Substitutions in a nanobody against a bacterial helix-hairpin-helix protein

The target, a helix-hairpin-helix DNA-binding motif class 1 domain-containing protein: MKDEDEAYADAKGRTRWPGNEDLADKLKALGDYLIIGGYDESHAARYNQLAYRISRHPEPVRELHRDKRLREIDGVGDTIADIIGELIESGTCAKWKNWAENTPETVLEMRTIPGLGVKTIRALYREHGIDCLAALREALADGRLDGVKGLGPKTREAIRAAPRSQGAPPPDA

The starting nanobody: QVQLVETGGGLVQPGGSLRLSCTASGFTFLINDMTWYRQAPGKQRELVAVINFSRNKTNYTDSVRGRFTISRDNTKNMVYLQMNSLKPEDTAVYYCNVFFLSSWGQGTQVTVSS

This is the structural model for those sequences.
């Protein structure tokens, strides 16, 4: 296991940085959050492309930010540089909420369900008012999700089985 | 402002168990991966465990794999470390953190001694 500032070599011998991969995950989460909140999907898709480039960047992006060199990354202008900087320095992003019309951040809980795609989560939120994992479970149990597209039998079982916590729960002593 | 409060440490015999808790605030919990670090006297702080939010995956340093379990409660903004089969080598101050941030709480002392 590698710390965020500890480089490693991938299967093809290319240098990778865990901190870049972590930042890429955050940018992908922002893109998904924006889609769920009704932001334009073609604009939100740019965060997926950016996440891919950042995860594979040969230098640690934290150092690019420190040295004011973030714009060297293809697709990073002033706005995205500010977002990346805020994520690196504070673990949050103010533009996040504004662009998604103050969508509750709890919608991101539903991203943990295997087989539940971002467009289905958007429909659950915008068409059915489901804004968190607990509400999703309740709606499934109440039959309110009968006929919702994107919820096949495997996905429905994943929703029922989803643990209340991520990771293995501690065993009783 | 990021705040991390670790609790649950204590004195335990070899082979025993402890559960550490961390209350986290001041950042967007549901996009951030959470970690446990430890620092033994005279040693550098080392990464012990990580739990990814988005990938829903955990990873551990080799010396604790199979004995420690990291988990998170995303509705309470809490992170846990279940430590089983404890060894004297696990004696350290344990810190919760966000994967790439350098803001540290006071930690919680774990002492494994006969």
């Amino acid at each position: 296991m590698k710390d965020e500032d500890e480089a490693y070599a991938d299967a093809k011998g290319r240098t990778r940085w865990p901190g870049n991969e972590d930042l890429a995950d955050k940018l992908k989460a922002l893109g998904d959050y924006l889609i769920i909140g009704g932001y334009d999907e073609s604009h939100a898709a740019r965060y997926n492309q950016l996440a891919y480039r950042i995860s594979r960047h040969p230098e640690p992006v934290r150092e690019l930010h420190r040295d004011k060199r973030l714009r060297e990354i293809d697709g990073v202008g002033d706005t995205i540089a500010d977002i990346i900087g805020e994520l690196i320095e504070s673990g949050t992003c103010a533009k996040w909420k504004n662009w998604a019309e103050n969508t509750p951040e709890t919608v991101l809980e539903m991203r943990t369900i295997p087989g539940l795609g971002v467009k289905t989560i958007r429909a659950l939120y915008r068409e059915h008012g489901i804004d968190c994992l607990a509400a999703l479970r309740e709606a499934l149990a109440d039959g309110r999700l009968d006929g919702v597209k994107g919820l096949g039998p495997k996905t429905r079982e994943a929703i029922r089985a989803a643990p209340r916590s991520q990771g293995a729960p501690p065993p009783d002593a | 402002q990021v705040q991390l409060v670790e609790t649950g440490g204590g004195l335990v015999q070899p082979g025993g168990s402890l559960r550490l808790s961390c209350t986290a605030s001041g950042f967007t919990f549901l996009i951030n991966d959470m970690t446990w670090y430890r620092q033994a006297p005279g040693k550098q702080r080392e990464l012990v465990a990580v739990i990814n939010f988005s990938r829903n995956k955990t990873n551990y340093t080799d010396s604790v794999r199979g004995r420690f379990t990291i988990s998170r409660d995303n509705t309470k903004n809490m992170v846990y470390l279940q430590m089983n089969s404890l060894k004297p080598e696990d004696t350290a101050v344990y810190y919760c953190n966000v994967f790439f941030l350098s803001s540290w709480g006071q930690g919680t002392q774990v002492t494994v001694s006969s």

The site on the target includes helical residues around D22, K26, W96 and L108, a loop at G91 and T92, the acidic N-terminus, and a C-terminal stretch around Q166. Numbering is sequential along each chain and follows no antibody scheme. Every structure and outcome here is computed, and nothing has been measured. Substitutions are always in the nanobody, and each design is compared with its parent, the best design up to that point.

1. What does F99R do in CDR3, where the phenylalanine lies against the target's D3, E4, P18 and D22? The design comes out far ahead in the prediction and becomes the parent. Arginine forms a salt bridge with the target's E4, and a polar side chain probably suits this acidic patch better than a purely hydrophobic ring.

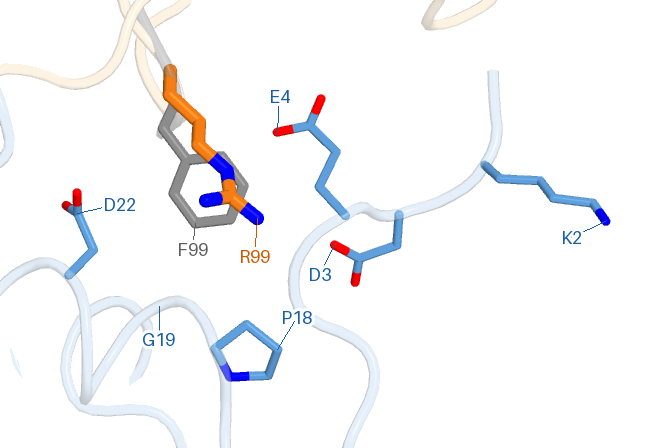
F99R, with the old side chain in gray, the new one in orange, and target residues including D3, E4 and D22 in blue. The close-ups each come from a single predicted structure, whose polar contacts are dashed; only those that persist from model to model count as bonds in the text.

2. CDR1's D33 sits near the like charge of the target's D22, so how does D33S fare? It is strongly disfavored by the calculation. Serine hydrogen-bonds to D22, which looks helpful and does not explain the result. Elsewhere, the binder's T28 loses hold of the target's E105.

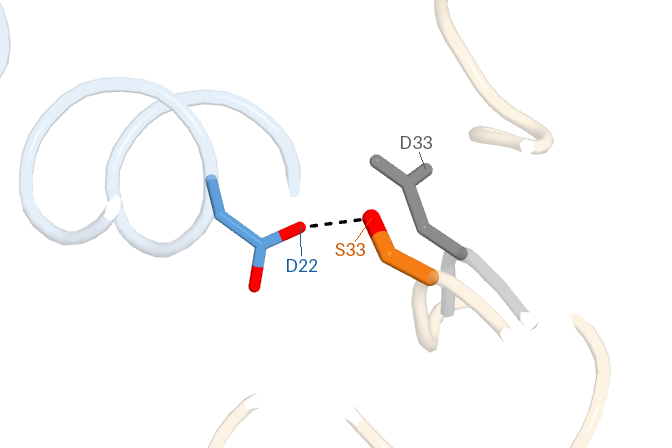
D33S beside the target's D22.

3. In CDR2, N56 touches the target's Q166 and hydrogen-bonds to the backbone of G167. What follows from N56G? The substitution is computed to be favorable and is carried forward. Glycine only grazes Q166, so any gain may come from backbone freedom in the loop.

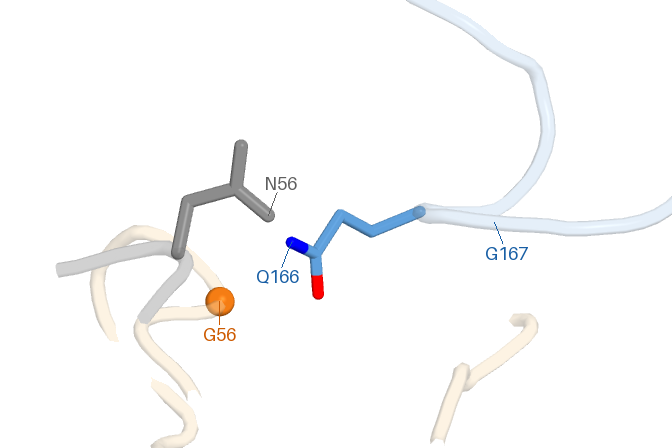
N56G near the target's Q166 and G167.

4. What about S54P, at a CDR2 serine that just brushes the target's R111 and T112? This is expected to reduce affinity sharply. Proline rests against both residues and its backbone hydrogen-bonds to Q166, but the binder's I31 and F53 lose contacts with the target's K26. The rigid ring may shift its neighbors unhelpfully in this parent.

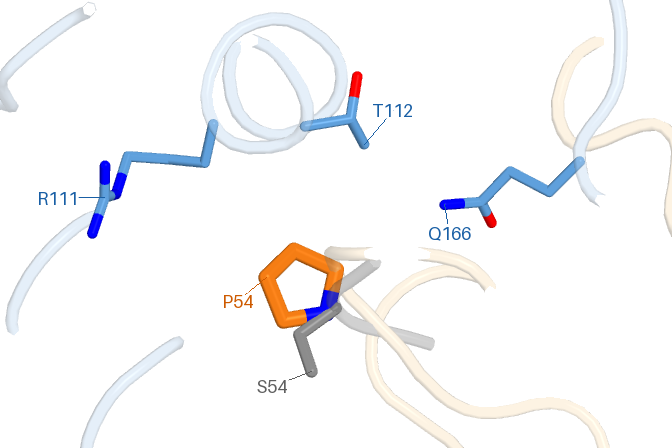
S54P with the target's R111, T112 and Q166.

5. CDR1's N32 hydrogen-bonds to the backbone of the target's G91. What happens when N32Q adds a methylene? The design falls far behind in the prediction. Glutamine bonds to the backbone of S90 instead, and the binder's T28 loses its hydrogen bonds to G91 and T92. The longer side chain seems to push CDR1 out of register.

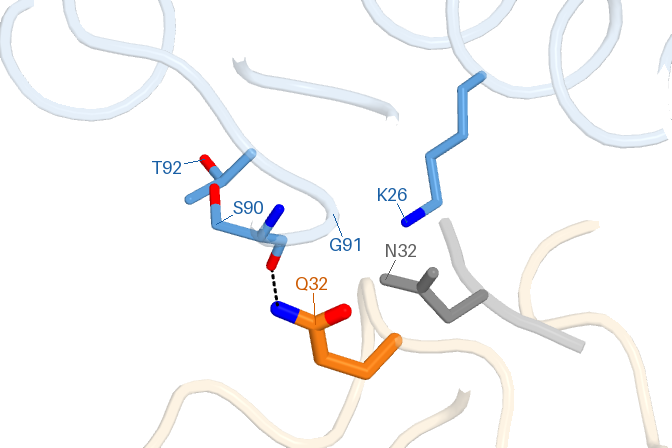
N32Q among the target's K26, S90, G91 and T92.

6. How does T28K/R55H/G56K compare? T28 in CDR1 hydrogen-bonds to the target's G91 and T92 and touches W96, while R55 skims the target's R111 to P114 and G56 skims Q166. The calculation strongly disfavors the combination. K28 gains a salt bridge with the target's E105, H55 bonds to Q166, and K56 finds no lasting partner. Contacts of the binder's I31 and F53 with K26 disappear, but no single substitution can be blamed.

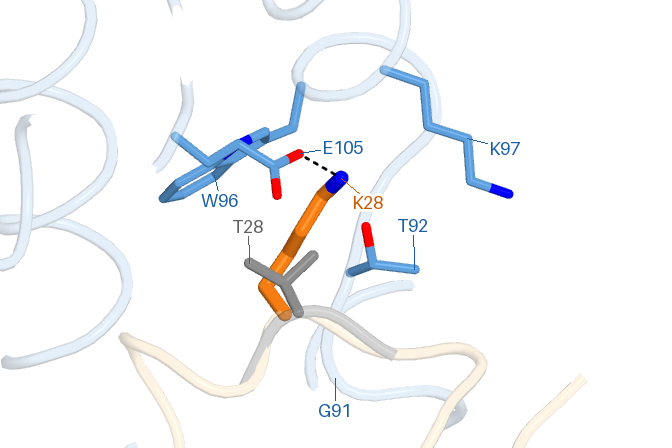
T28K with the target's G91, T92, W96 and E105.

7. And T28A/D33S/S54P, which replaces that same threonine, the aspartate near the target's D22, and the serine beside its R111 and T112? The design comes out ahead in the prediction and is the new parent. A28 keeps the backbone bond to G91 and lies against T92 and W96, S33 hardly reaches D22, and P54 makes the same contacts as before. The binder's F53 settles onto the target's L108 and T112. Since D33S and S54P each did badly alone in the prediction, their effects appear to depend on context. T28A is never tried alone, so the credit stays with the set.

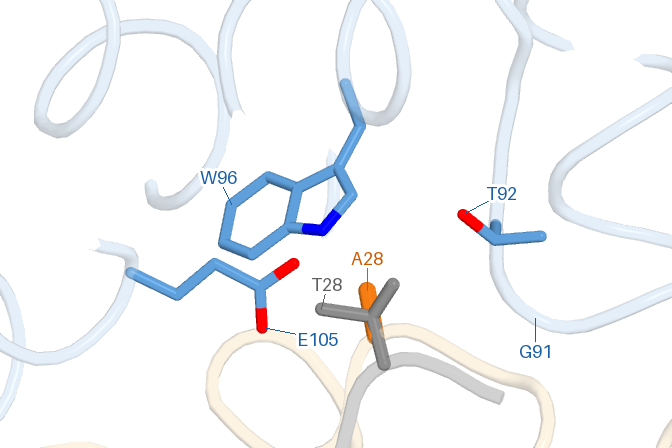
T28A with the target's G91, T92, W96 and E105.

8. The binder's N32 now hydrogen-bonds to the target's K26 as well as the G91 backbone. What does N32Y bring? It is computed to be unfavorable. Tyrosine lies against both residues but trades those bonds for one to the backbone of L87. Like glutamine, it is probably too long for a place that asparagine fits.

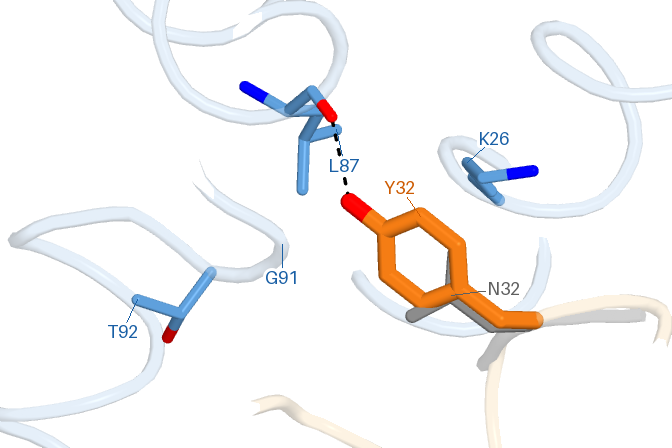
N32Y among the target's K26, L87 and G91.

9. With the binder's S33 only lightly touching the target's D22, what comes of S33F? A large loss of affinity is expected. The ring lies against the target's D25, and a hydrophobic group crowding a carboxylate plausibly costs it water without offering a hydrogen bond.

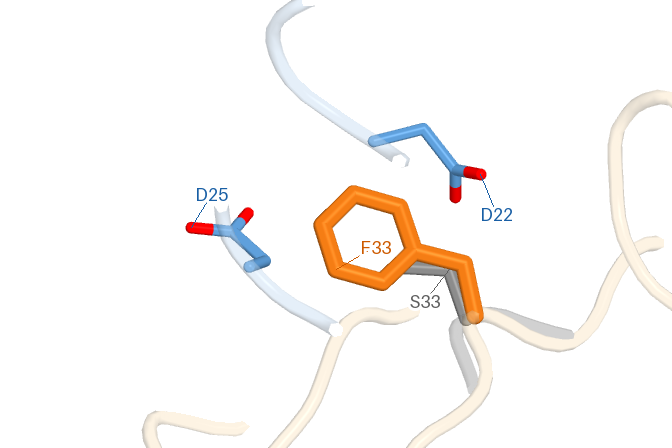
S33F near the target's D22 and D25.

10. CDR1's I31 nestles against the target's A29 and W96. How does the smaller side chain of I31V do? It comes out behind in the prediction. Valine keeps both partners but presumably fills the space less well, and the binder's F53 slides from the target's L108 and T112 toward D25 and A29.

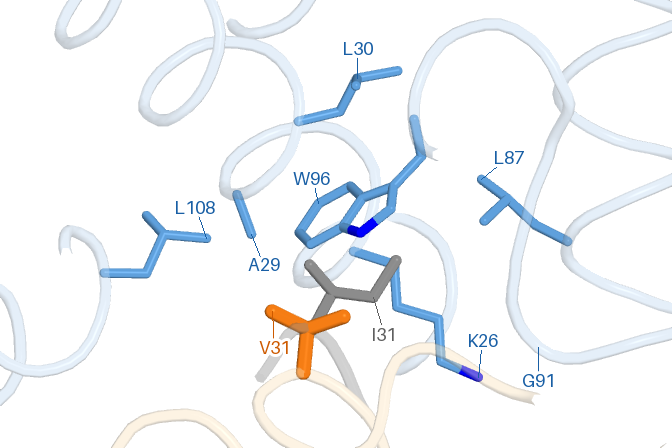
I31V among target residues including A29 and W96.

11. What is the effect of F100V, where the CDR3 ring spans the target's E4, D5, P18, G19, D22 and R62? The substitution is computed to be very unfavorable. Valine reaches only R62 and I88, and is probably too small to cover the surface that the ring did.

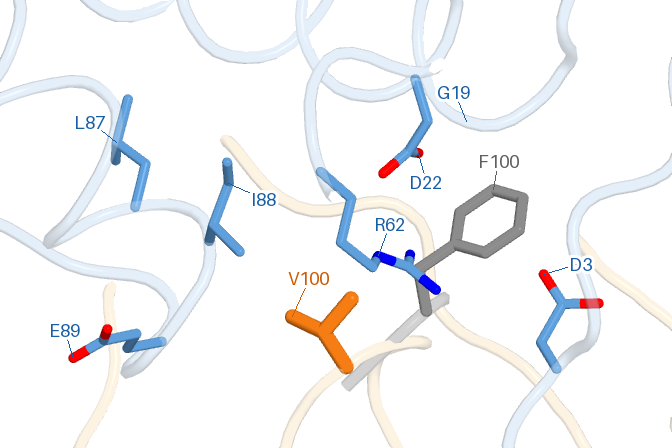
F100V with target residues including G19, D22, R62 and I88.

12. In this parent, the binder's R99 makes only glancing contact with the target's P18, D22 and K26. Does R99Y change anything? The prediction is about level, and the parent stays. Tyrosine rests against D22. The earlier salt bridge to E4 is already absent from the parent, so a positive charge seems dispensable here.

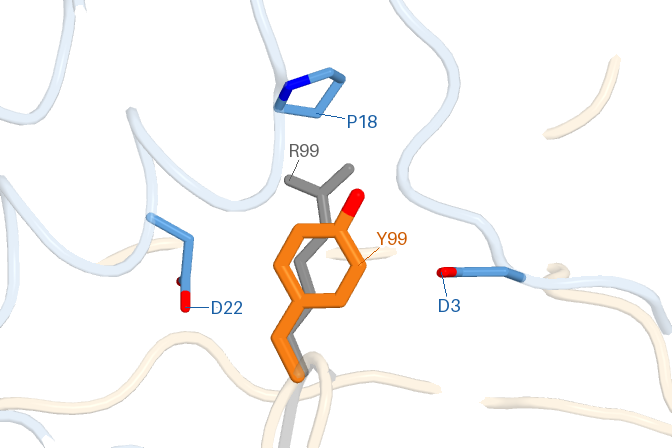
R99Y near the target's D3, P18 and D22.

13. What of P54S/K57R/F100G? The proline sits against the target's R111 and T112, K57 in CDR2 has no consistent partner, and F100 covers the patch around the target's P18 and R62. The design is disfavored by the calculation. S54 and R57 touch the target only faintly, and G100 offers just a backbone hydrogen bond to R62. Losing the ring is a likely cost, as with valine, though it is not isolated here.

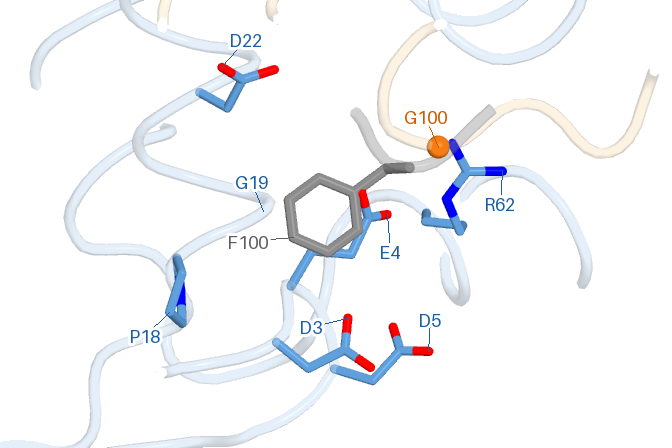
F100G with target residues including E4, P18, D22 and R62.

14. Where does A28I/P54S/R99F land, given that the alanine contacts the target's G91, T92 and W96, the proline its R111 and T112, and the arginine just the edge of the D22 patch? It lands far behind in the prediction. I28 keeps alanine's contacts, S54 and F99 make little contact, and the binder's F53 leaves the target's L108 and T112. Restoring F99 may contribute, given the first design, but the effects cannot be separated.

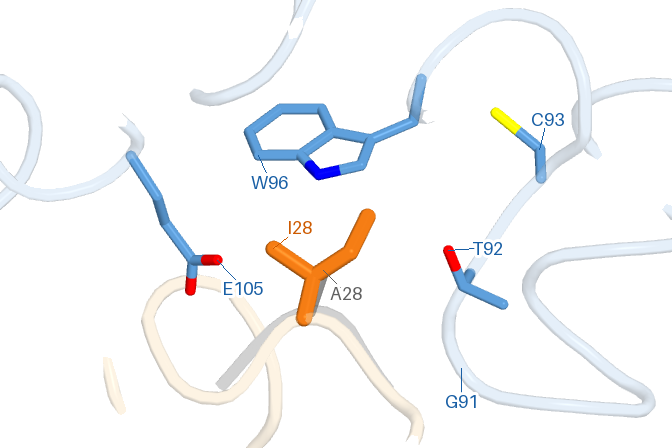
A28I with the target's G91, T92, W96 and E105.

15. What does P54N do on its own to the position facing the target's R111, T112 and Q166? Affinity is expected to stay about the same, and the proline is kept. Asparagine hydrogen-bonds to R111, perhaps making up for lost packing. The binder's F53 again leaves L108 and T112, so that shift alone need not carry a penalty.

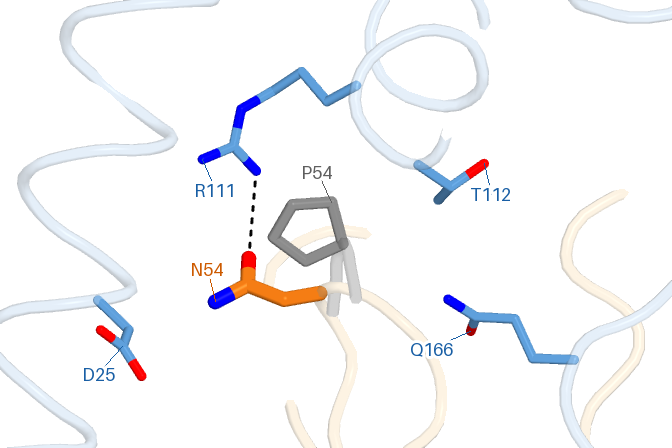
P54N with the target's R111, T112 and Q166.

16. CDR2's N59 touches the target's M1. What difference does N59S make? The calculation finds essentially none, and the parent is unchanged. Serine has no stable contact, suggesting that this touch at the very end of the target chain is worth little.

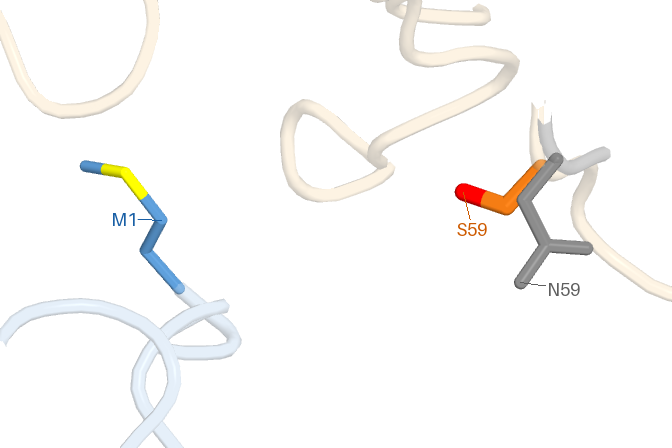
N59S near the target's M1.

17. CDR1's F27 lies against the target's G91. How does F27R turn out? It is expected to reduce affinity greatly. Arginine contacts the target's E105 instead, the binder's A28 loses its backbone bond to G91 and its contact with W96, and the binder's L30 leaves L108. The phenylalanine probably helps hold the whole loop in position.

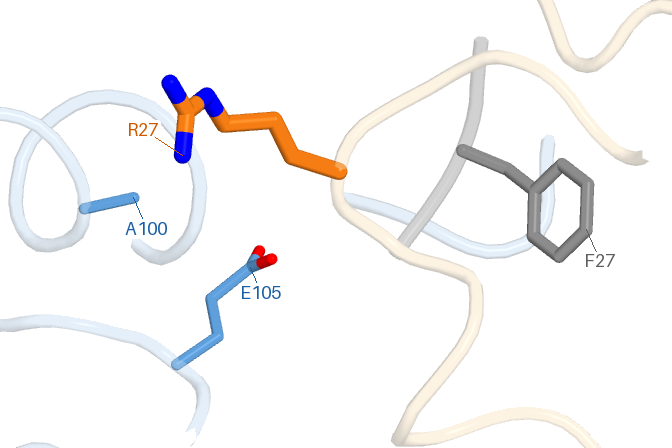
F27R near the target's A100 and E105, with the old binder laid onto the new pose.

18. What happens with P54S/F100G/L101Y, which replaces the proline at the target's R111 and T112, the ring over its P18 and R62, and the CDR3 leucine against its E89 and S90? The combination is strongly disfavored by the calculation. S54 makes only faint contact, G100 has just a backbone bond to R62, and Y101 touches E89 but not S90. Both CDR2 and CDR3 lose packing, which may explain the drop without singling out one substitution.

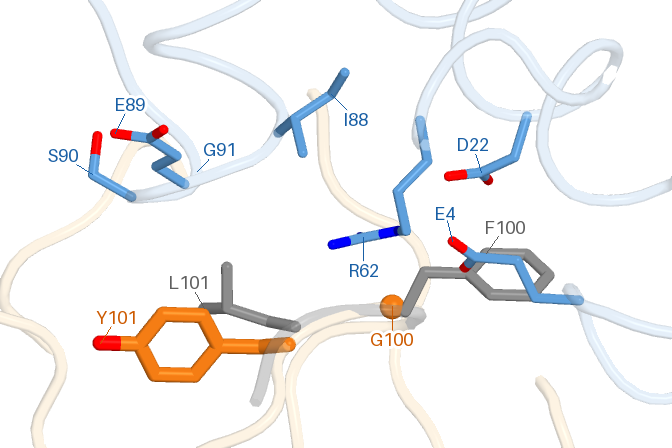
F100G and L101Y with target residues including D22, R62, E89 and S90.

The best design overall is the seventh, which carries T28A/D33S/S54P/N56G/F99R and comes out far ahead of the start in the prediction, with a confidently modelled interface: QVQLVETGGGLVQPGGSLRLSCTASGFAFLINSMTWYRQAPGKQRELVAVINFPRGKTNYTDSVRGRFTISRDNTKNMVYLQMNSLKPEDTAVYYCNVRFLSSWGQGTQVTVSS

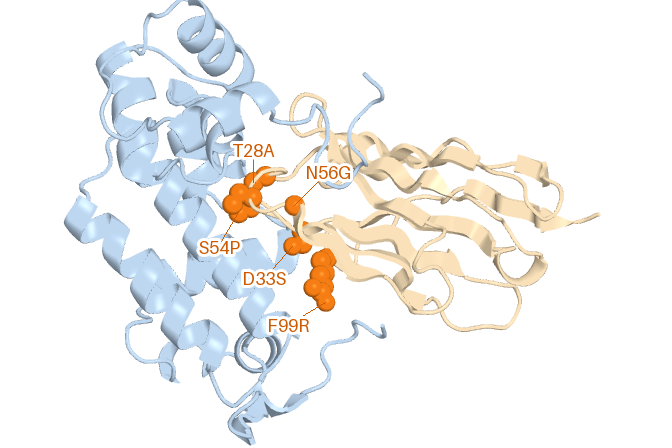
The final complex, with the target in pale blue, the binder in pale orange, and side chains that differ from the start as orange spheres.

What does this target want from a binder? The predictions favor a CDR1 fitted closely to the target's G91 loop and W96: phenylalanine at 27, a backbone hydrogen bond from 28 to G91, isoleucine at 31, and a short asparagine at 32 reaching K26 and G91. In CDR3 they favor the broad ring of F100 over the target's P18 to D22 and R62. Next to it, at 99, arginine beats phenylalanine, and tyrosine does about as well as arginine.

In CDR2, the predictions favor glycine over asparagine at 56, accept proline or asparagine at 54 facing the target's R111, and are indifferent between asparagine and serine at 59. Alanine at 28, serine at 33 and proline at 54 are favored as a set. The calculations argue against arginine at 27, longer side chains at 32, a hydrophobic ring at 33, and smaller ones at 31 or 100. They also caution against trusting a new hydrogen bond or salt bridge when neighboring residues lose their hold on the target.